Mutating a nanobody against UPF0346 protein GCM10010978_17620

The starting design is a nanobody that sits on an acidic, largely helical face of UPF0346 protein GCM10010978_17620. Nothing here is measured: all structures and effects on binding are computed.

Target sequence, possibly a single domain: MVKPMSRSFYQFLLTFRGKNKPDDESRLADWAFHDHDFPQHSRDYDEISSYLEWNSPFANALATFDELWNKYRNQ

Starting design: EVQLVESGGGLVQPGRSLTLSCAASGSTFSGYVVGWYRQAPGKQRELVAAIASSRLMYADSVKGRFTISRDNAKNSIYLQMNSLRPEDTALYYCARRAGPYNRLYYWGQGTQVTVSS

Predicted structure:
Amino acid sequence: MVKPMSRSFYQFLLTFRGKNKPDDESRLADWAFHDHDFPQHSRDYDEISSYLEWNSPFANALATFDELWNKYRNQ
Amino acid sequence: EVQLVESGGGLVQPGRSLTLSCAASGSTFSGYVVGWYRQAPGKQRELVAAIASSRLMYADSVKGRFTISRDNAKNSIYLQMNSLRPEDTALYYCARRAGPYNRLYYWGQGTQVTVSS
Repeated sequence: MVKPMSRSFYQFLLTFRGKNKPDDESRLADWAFHDHDFPQHSRDYDEISSYLEWNSPFANALATFDELWNKYRNQ
Repeated sequence: EVQLVESGGGLVQPGRSLTLSCAASGSTFSGYVVGWYRQAPGKQRELVAAIASSRLMYADSVKGRFTISRDNAKNSIYLQMNSLRPEDTALYYCARRAGPYNRLYYWGQGTQVTVSS
């Protein structure tokens, strides 16, 4: 049996919330937490990246997502 | 060489319907993010509808009126546009992501939709 991903990207992203000194990672995480339409169960780059393309919350959001996705994929 | 060819645009009266088609050659739509975009004169290109894996996404301005679909056997995607409004007037582009794990796209040449009373 192939080892499955232990959690969705959303669950991984939420671990970046609430930093004392906000950065783009915490900004994206905090935004996603308050976004009712975020694909919270997804483990699919194309689904989440397309969502962010259409609903980008700030200028660096997609670049930040790509960095976080790399960390998520490598956990 | 991937090529995308849109068709089905035209001049229609408000409240009418139109179906856009986009056929791909050189590669498949299956397994890729695909979508319809539009650009009105003097405005930025905006996403109209997309299929990303199992998720269908629509611009708020077209929800309930437009439906995107994909037919893998015909290597084509469609946009059913109902209850057309003058603000839907634009050049409509078909697009497919160029590969996995990136946001580059192949684009068609576009098909004009004009909604005028």

The binder's CDR1 loop touches target D46, while CDR2 reaches from target D44 to W54, which framework residue L47 also meets. CDR3 sets arginines against target D46, E53 and D66. Each round mutates the working design, meaning the best binder so far.

1. Problem: S53N and Y105L replace hydrogen-bond partners of target D44 and E53, respectively. Does the variant bind less or more avidly? Solution: Less avidly, by prediction. No reliable pose emerges, though leucine cannot supply tyrosine's hydrogen bond. The starting design stays.

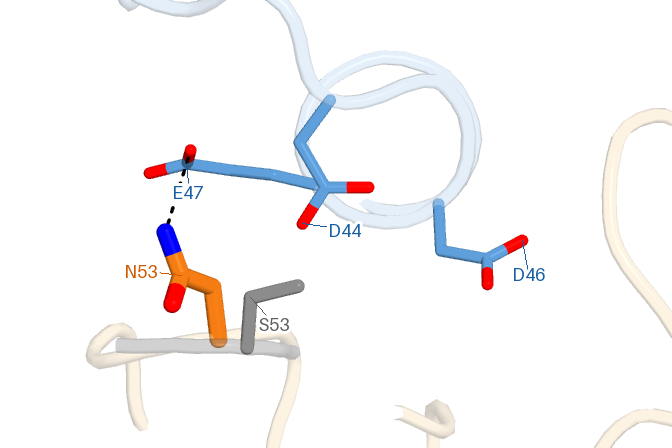
S53N near target D44, D46 and E47, with the old side chain gray, the new one orange and target residues blue. Only one of the repeated predictions is pictured each time, with dashes for its possible hydrogen bonds; the discussion ignores those that don't recur across predictions.

2. Problem: R55Y removes a salt bridge to target E47. Any binding penalty? Solution: Essentially none is predicted, and no bonus either, so R55 stays. Tyrosine lies against target P39, E47 and Y51 and adds hydrogen bonds, perhaps offsetting the lost charge pair.

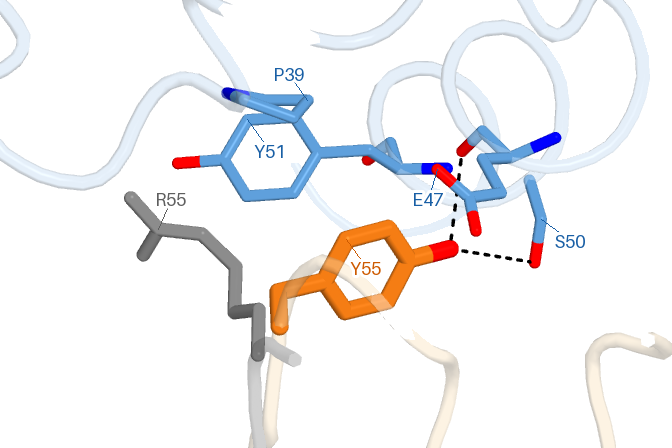
R55Y near target P39, E47, S50 and Y51, with the old binder overlaid on the new pose.

3. Problem: V33S alters a contact with target D46, and S53I removes a hydroxyl bonded to target D44. Would they compromise the hold? Solution: Yes, a weaker hold is predicted, and both are dropped. The binder cannot be placed reliably, leaving the cause open.

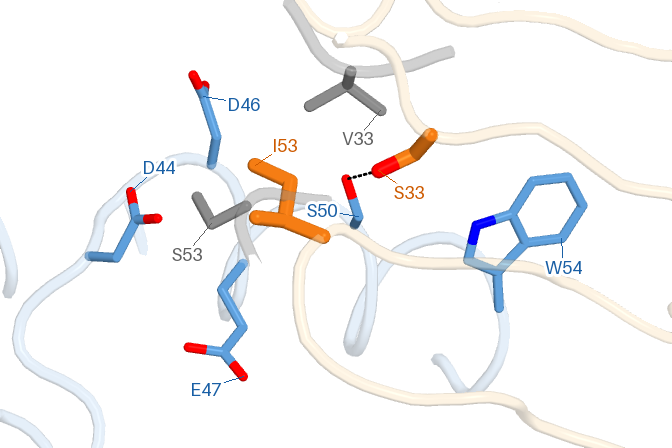
S53I and V33S near target D44, D46 and E47.

4. Problem: R97K replaces an arginine bonded to target D46, S49, S50 and E53, while N102S changes a residue grazing target Y45. Worth it? Solution: Probably, as a gain in binding is predicted, and both join the working design. K97 keeps only the E53 salt bridge, but binder R55, Y101 and R103 gain hydrogen bonds. Lysine may let its neighbors settle better, though either mutation could be responsible.

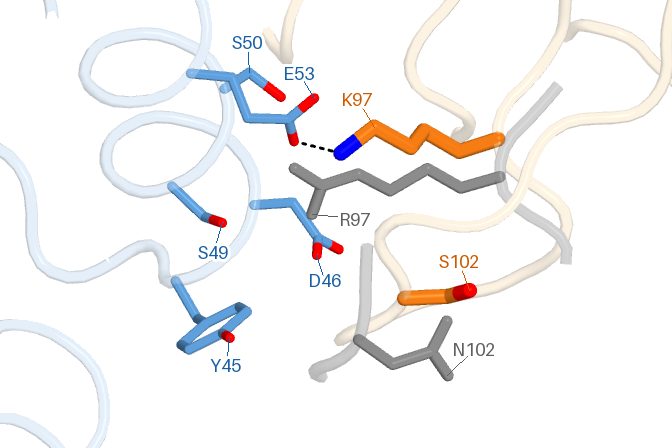
R97K and N102S near target Y45, D46 and E53.

5. Problem: S53D changes the serine bonded to target D44, and P100S a proline brushing target D46. Is binding less or more avid? Solution: Less avid, the model predicts, so neither is kept. The pose is uncertain, but target D44 and E47 plausibly repel aspartate.

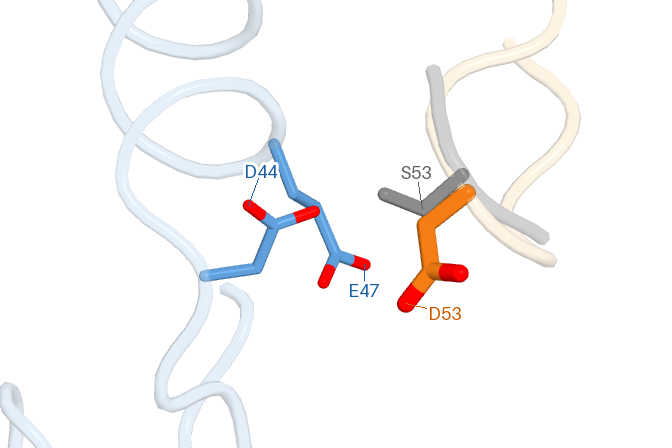
S53D near target D44 and E47.

6. Problem: R55Q alters contacts with target D37, P39 and E47. R103K replaces an arginine bonded to target Y45, S49 and D66. Any penalty? Solution: Yes, a large predicted one, and the pair is discarded. There is no dependable pose, but lysine may be unable to serve as many partners as arginine's broad tip.

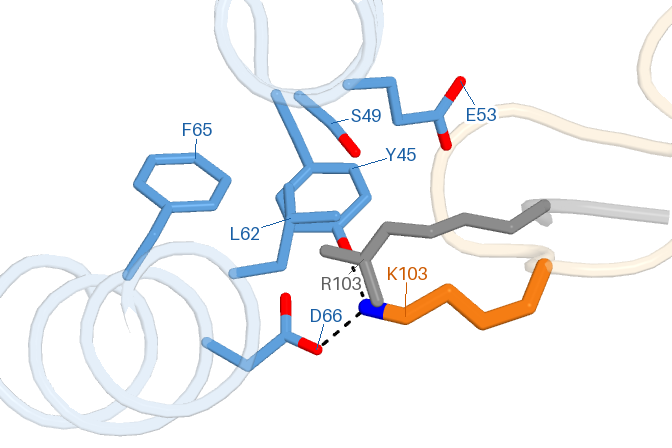
R103K near target Y45, S49, E53, L62 and D66.

7. Problem: M57N changes a residue resting on target S50, Y51 and W54, and K97R the partner of target E53. Would the hold suffer? Solution: Yes, severely in the prediction, so both are rejected. With no trustworthy pose, lost hydrophobic packing and the returning arginine are both suspects.

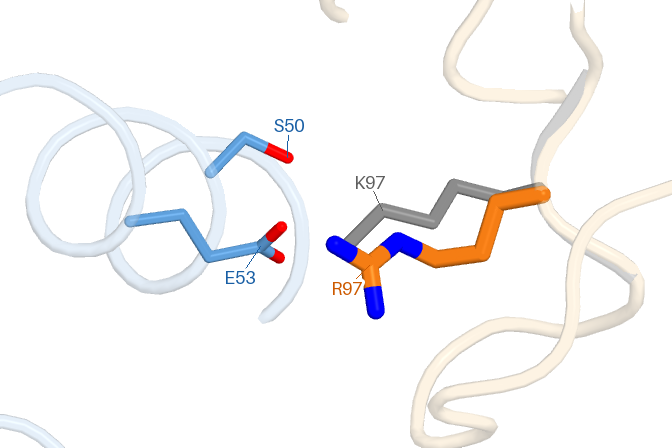
K97R near target S50 and E53, with the variant overlaid on the earlier pose.

8. Problem: R55Q, at the contact with target D37, P39 and E47, is paired with P100S, at the fringe of target D46. Worth making? Solution: Probably, since binding is predicted to improve, and both enter the working design. Q55 retains the D37 and P39 contacts, and its backbone bonds to E47. Binder S53 also bonds to E47, and binder R45 meets target W54. Credit cannot be divided, but the result suggests that S53D and R103K drive the losses in rounds 5 and 6.

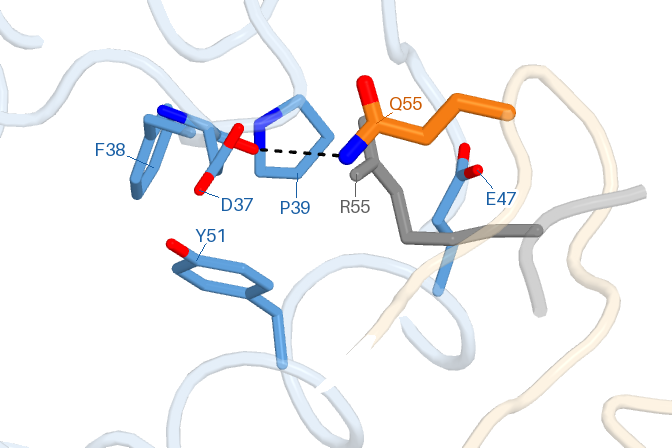
R55Q near target D37, P39 and E47.

9. Problem: Y105N removes a ring that lies on target E53 and hydrogen-bonds to target E53 and W54. Does this variant bind less or more avidly? Solution: Far less avidly, as computed, so Y105 stays. Asparagine makes no lasting contact and is probably too short to reach.

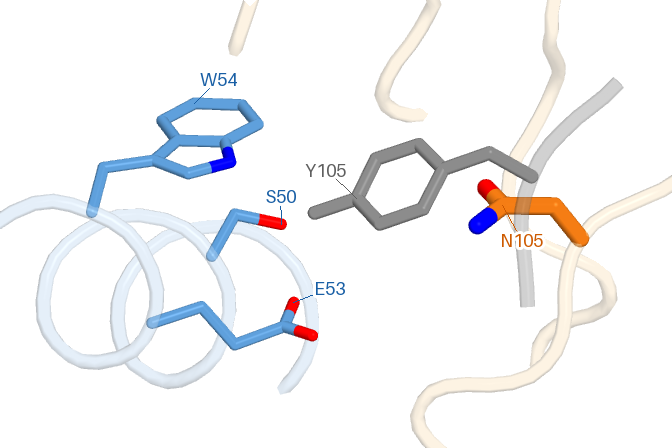
Y105N near target S50, E53 and W54.

10. Problem: M57L alters packing against target E47 and Y51, and Y105T replaces the partner of target E53 and W54. Any cost to binding? Solution: Yes, a heavy predicted cost, and neither is kept. Leucine moves to W54, while threonine finds no steady partner. Given round 9, losing tyrosine may be explanation enough.

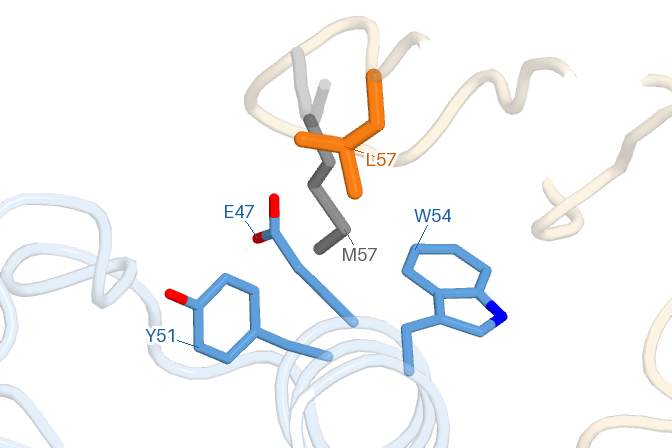
M57L near target E47, Y51 and W54.

11. Problem: Q55R and K97R restore arginines where glutamine meets target D37, P39 and E47 and lysine meets target S50 and E53. Would they loosen the hold? Solution: Yes, greatly, by prediction, so the working design stands. The arginines add salt bridges to target E47 and D46, but binder R45, A52 and S53 lose packing. Fit seems to matter more than extra charge pairs.

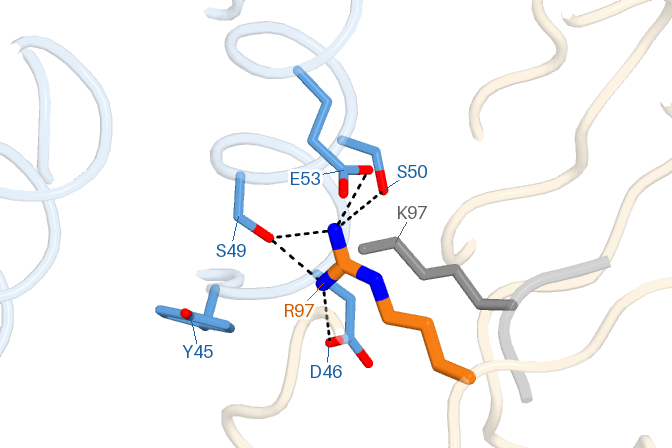
K97R near target D46, S49, S50 and E53.

12. Problem: K97R changes the lysine at target S50 and E53, and Y101G removes a ring resting on target Y45. Worth it? Solution: Probably not; binding is predicted to fall, and both are dropped. R97 bridges target D46 and E53, and glycine preserves a backbone bond to D46. Lost packing on target Y45 and W54 may explain the decline.

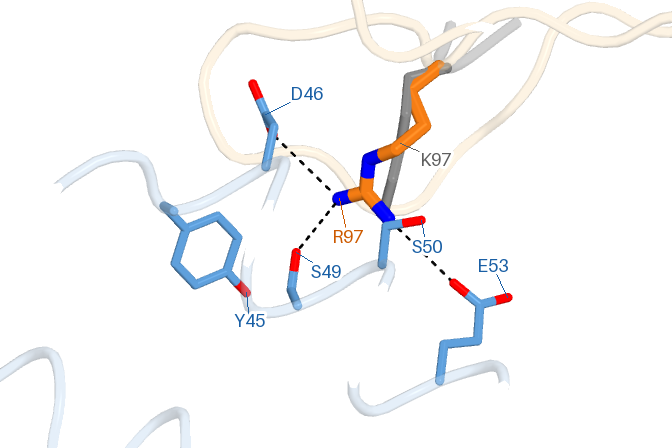
K97R near target Y45, D46, S49, S50 and E53.

13. Problem: K97H replaces the lysine that touches target S50 and pairs with target E53. Less or more avid binding? Solution: Much less avid in the model, so K97 stays. Histidine only skims those residues, probably being too short and too rarely charged to keep the salt bridge.

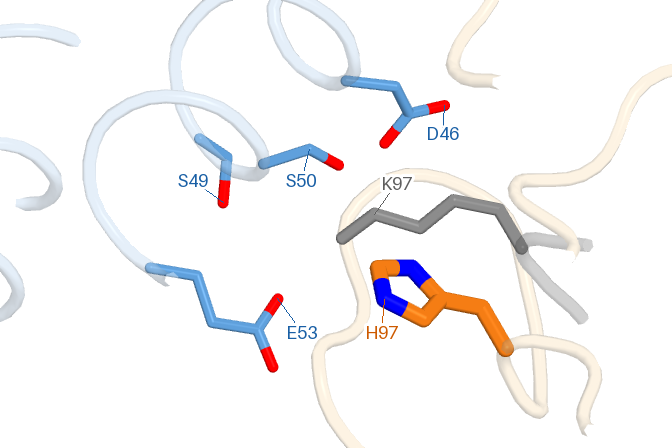
K97H near target D46, S50 and E53.

14. Problem: A52K enlarges a residue against target E47, and S53G removes a hydroxyl at target D44 and E47. Any penalty? Solution: Yes, a steep one is predicted, and neither is adopted. No credible pose results, so crowding and lost hydrogen bonds remain guesses.

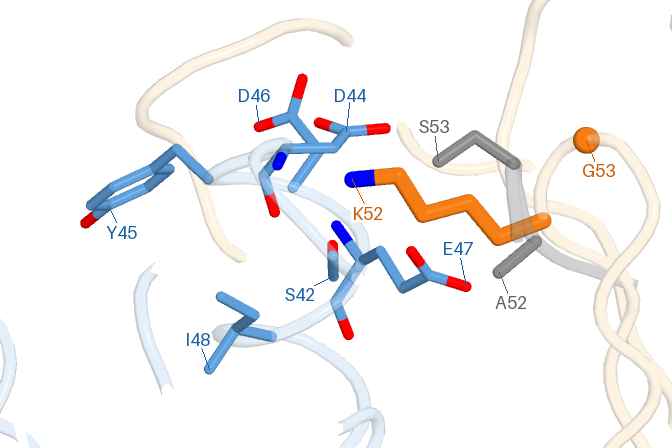
A52K and S53G near target D44, D46 and E47, with the variant overlaid on the earlier pose.

15. Problem: Q55H replaces the glutamine touching target P39, E47 and the D37 backbone. Would it compromise the hold? Solution: Yes, a much weaker hold is expected, so Q55 stays. Histidine engages only E47, and binder S53 loses its bond to that residue. This rearrangement is a likelier cause than bulk, since tyrosine is tolerated in round 2.

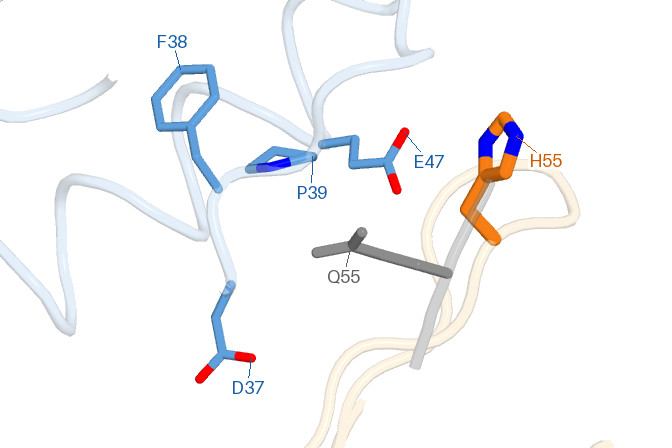
Q55H near target D37, P39 and E47.

16. Problem: V33H puts a polar ring where valine leans on target D46. Worth making? Solution: Probably not; predicted binding falls sharply, and V33 stays. The pose is unresolved, but histidine may be too large for this spot.

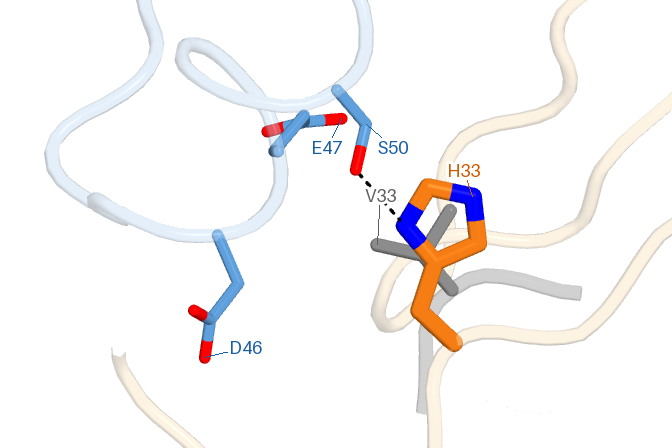
V33H near target D46, E47 and S50.

17. Problem: A98Y enlarges a CDR3 residue with no persistent target contact. Does the variant bind less or more avidly? Solution: More avidly, by prediction, and it becomes the working design. Tyrosine makes no persistent contact either, but binder K97 and S100 gain contacts with target D46, and binder Y101 reaches target W69. The effect may be indirect, through the shape of the loop.

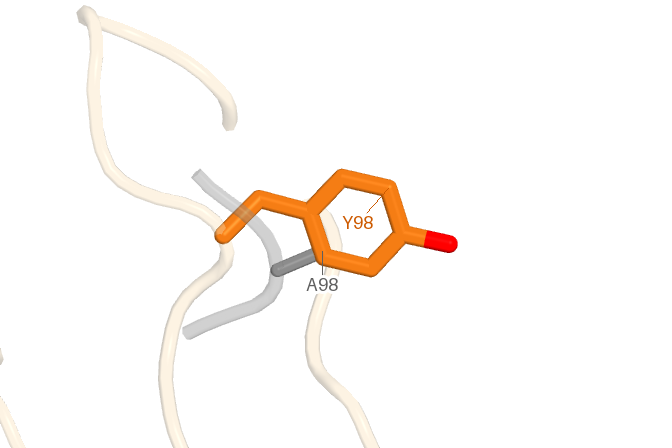
A98Y, with no target residue close enough to draw.

18. Problem: A52Y enlarges the alanine at target E47, and Y101E replaces a ring lying on target Y45 and W69. Any binding penalty? Solution: Yes, a large predicted penalty, so neither is kept. Y52 contacts target D44, D46 and E47, and E101 forms a salt bridge with target R73. However, the pose shifts and binder V33, Y37 and S53 lose contacts, which probably outweighs those gains.

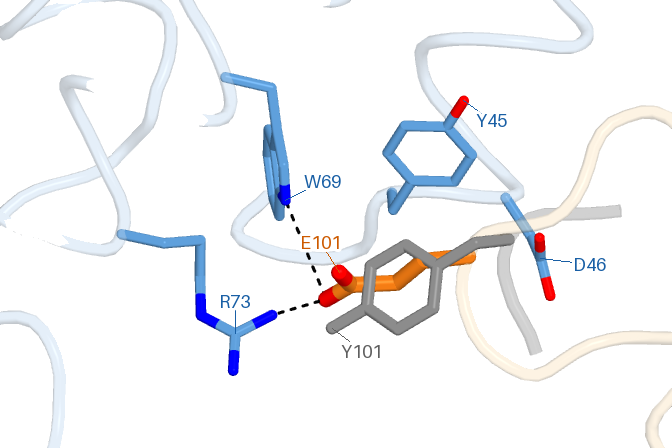
Y101E near target Y45, D46, W69 and R73.

The best design overall comes from round 17 and carries R55Q, R97K, A98Y, P100S and N102S. It is predicted to bind far better than the start, with moderate confidence in the modelled interface.

Final design: EVQLVESGGGLVQPGRSLTLSCAASGSTFSGYVVGWYRQAPGKQRELVAAIASSQLMYADSVKGRFTISRDNAKNSIYLQMNSLRPEDTALYYCARKYGSYSRLYYWGQGTQVTVSS

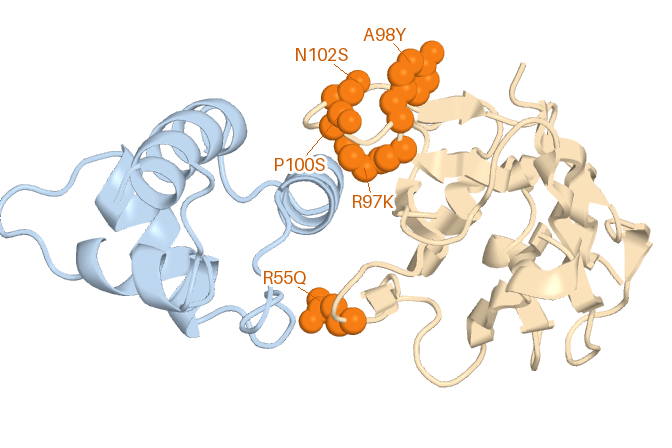
The final complex, with the target pale blue, the binder pale orange and mutated side chains as orange spheres.

Against this target, the predictions favor well-fitted polar groups over additional salt bridges. In the binder's CDR3, that means lysine at 97 for target E53, tyrosine at 105 for target E53 and W54, and tyrosine at 98, apparently as loop support. Elsewhere they favor compact valine at binder position 33 and glutamine at 55.

Paired mutations suggest, less firmly, keeping the binder's small A52, hydrogen-bonding S53, hydrophobic M57, aromatic Y101 and positively charged R103, along with serines at 100 and 102. The predictions argue against histidine at 33, 55 or 97, a return to arginine at 97, short side chains at 105, and probably bulk at 52 or negative charge at 53.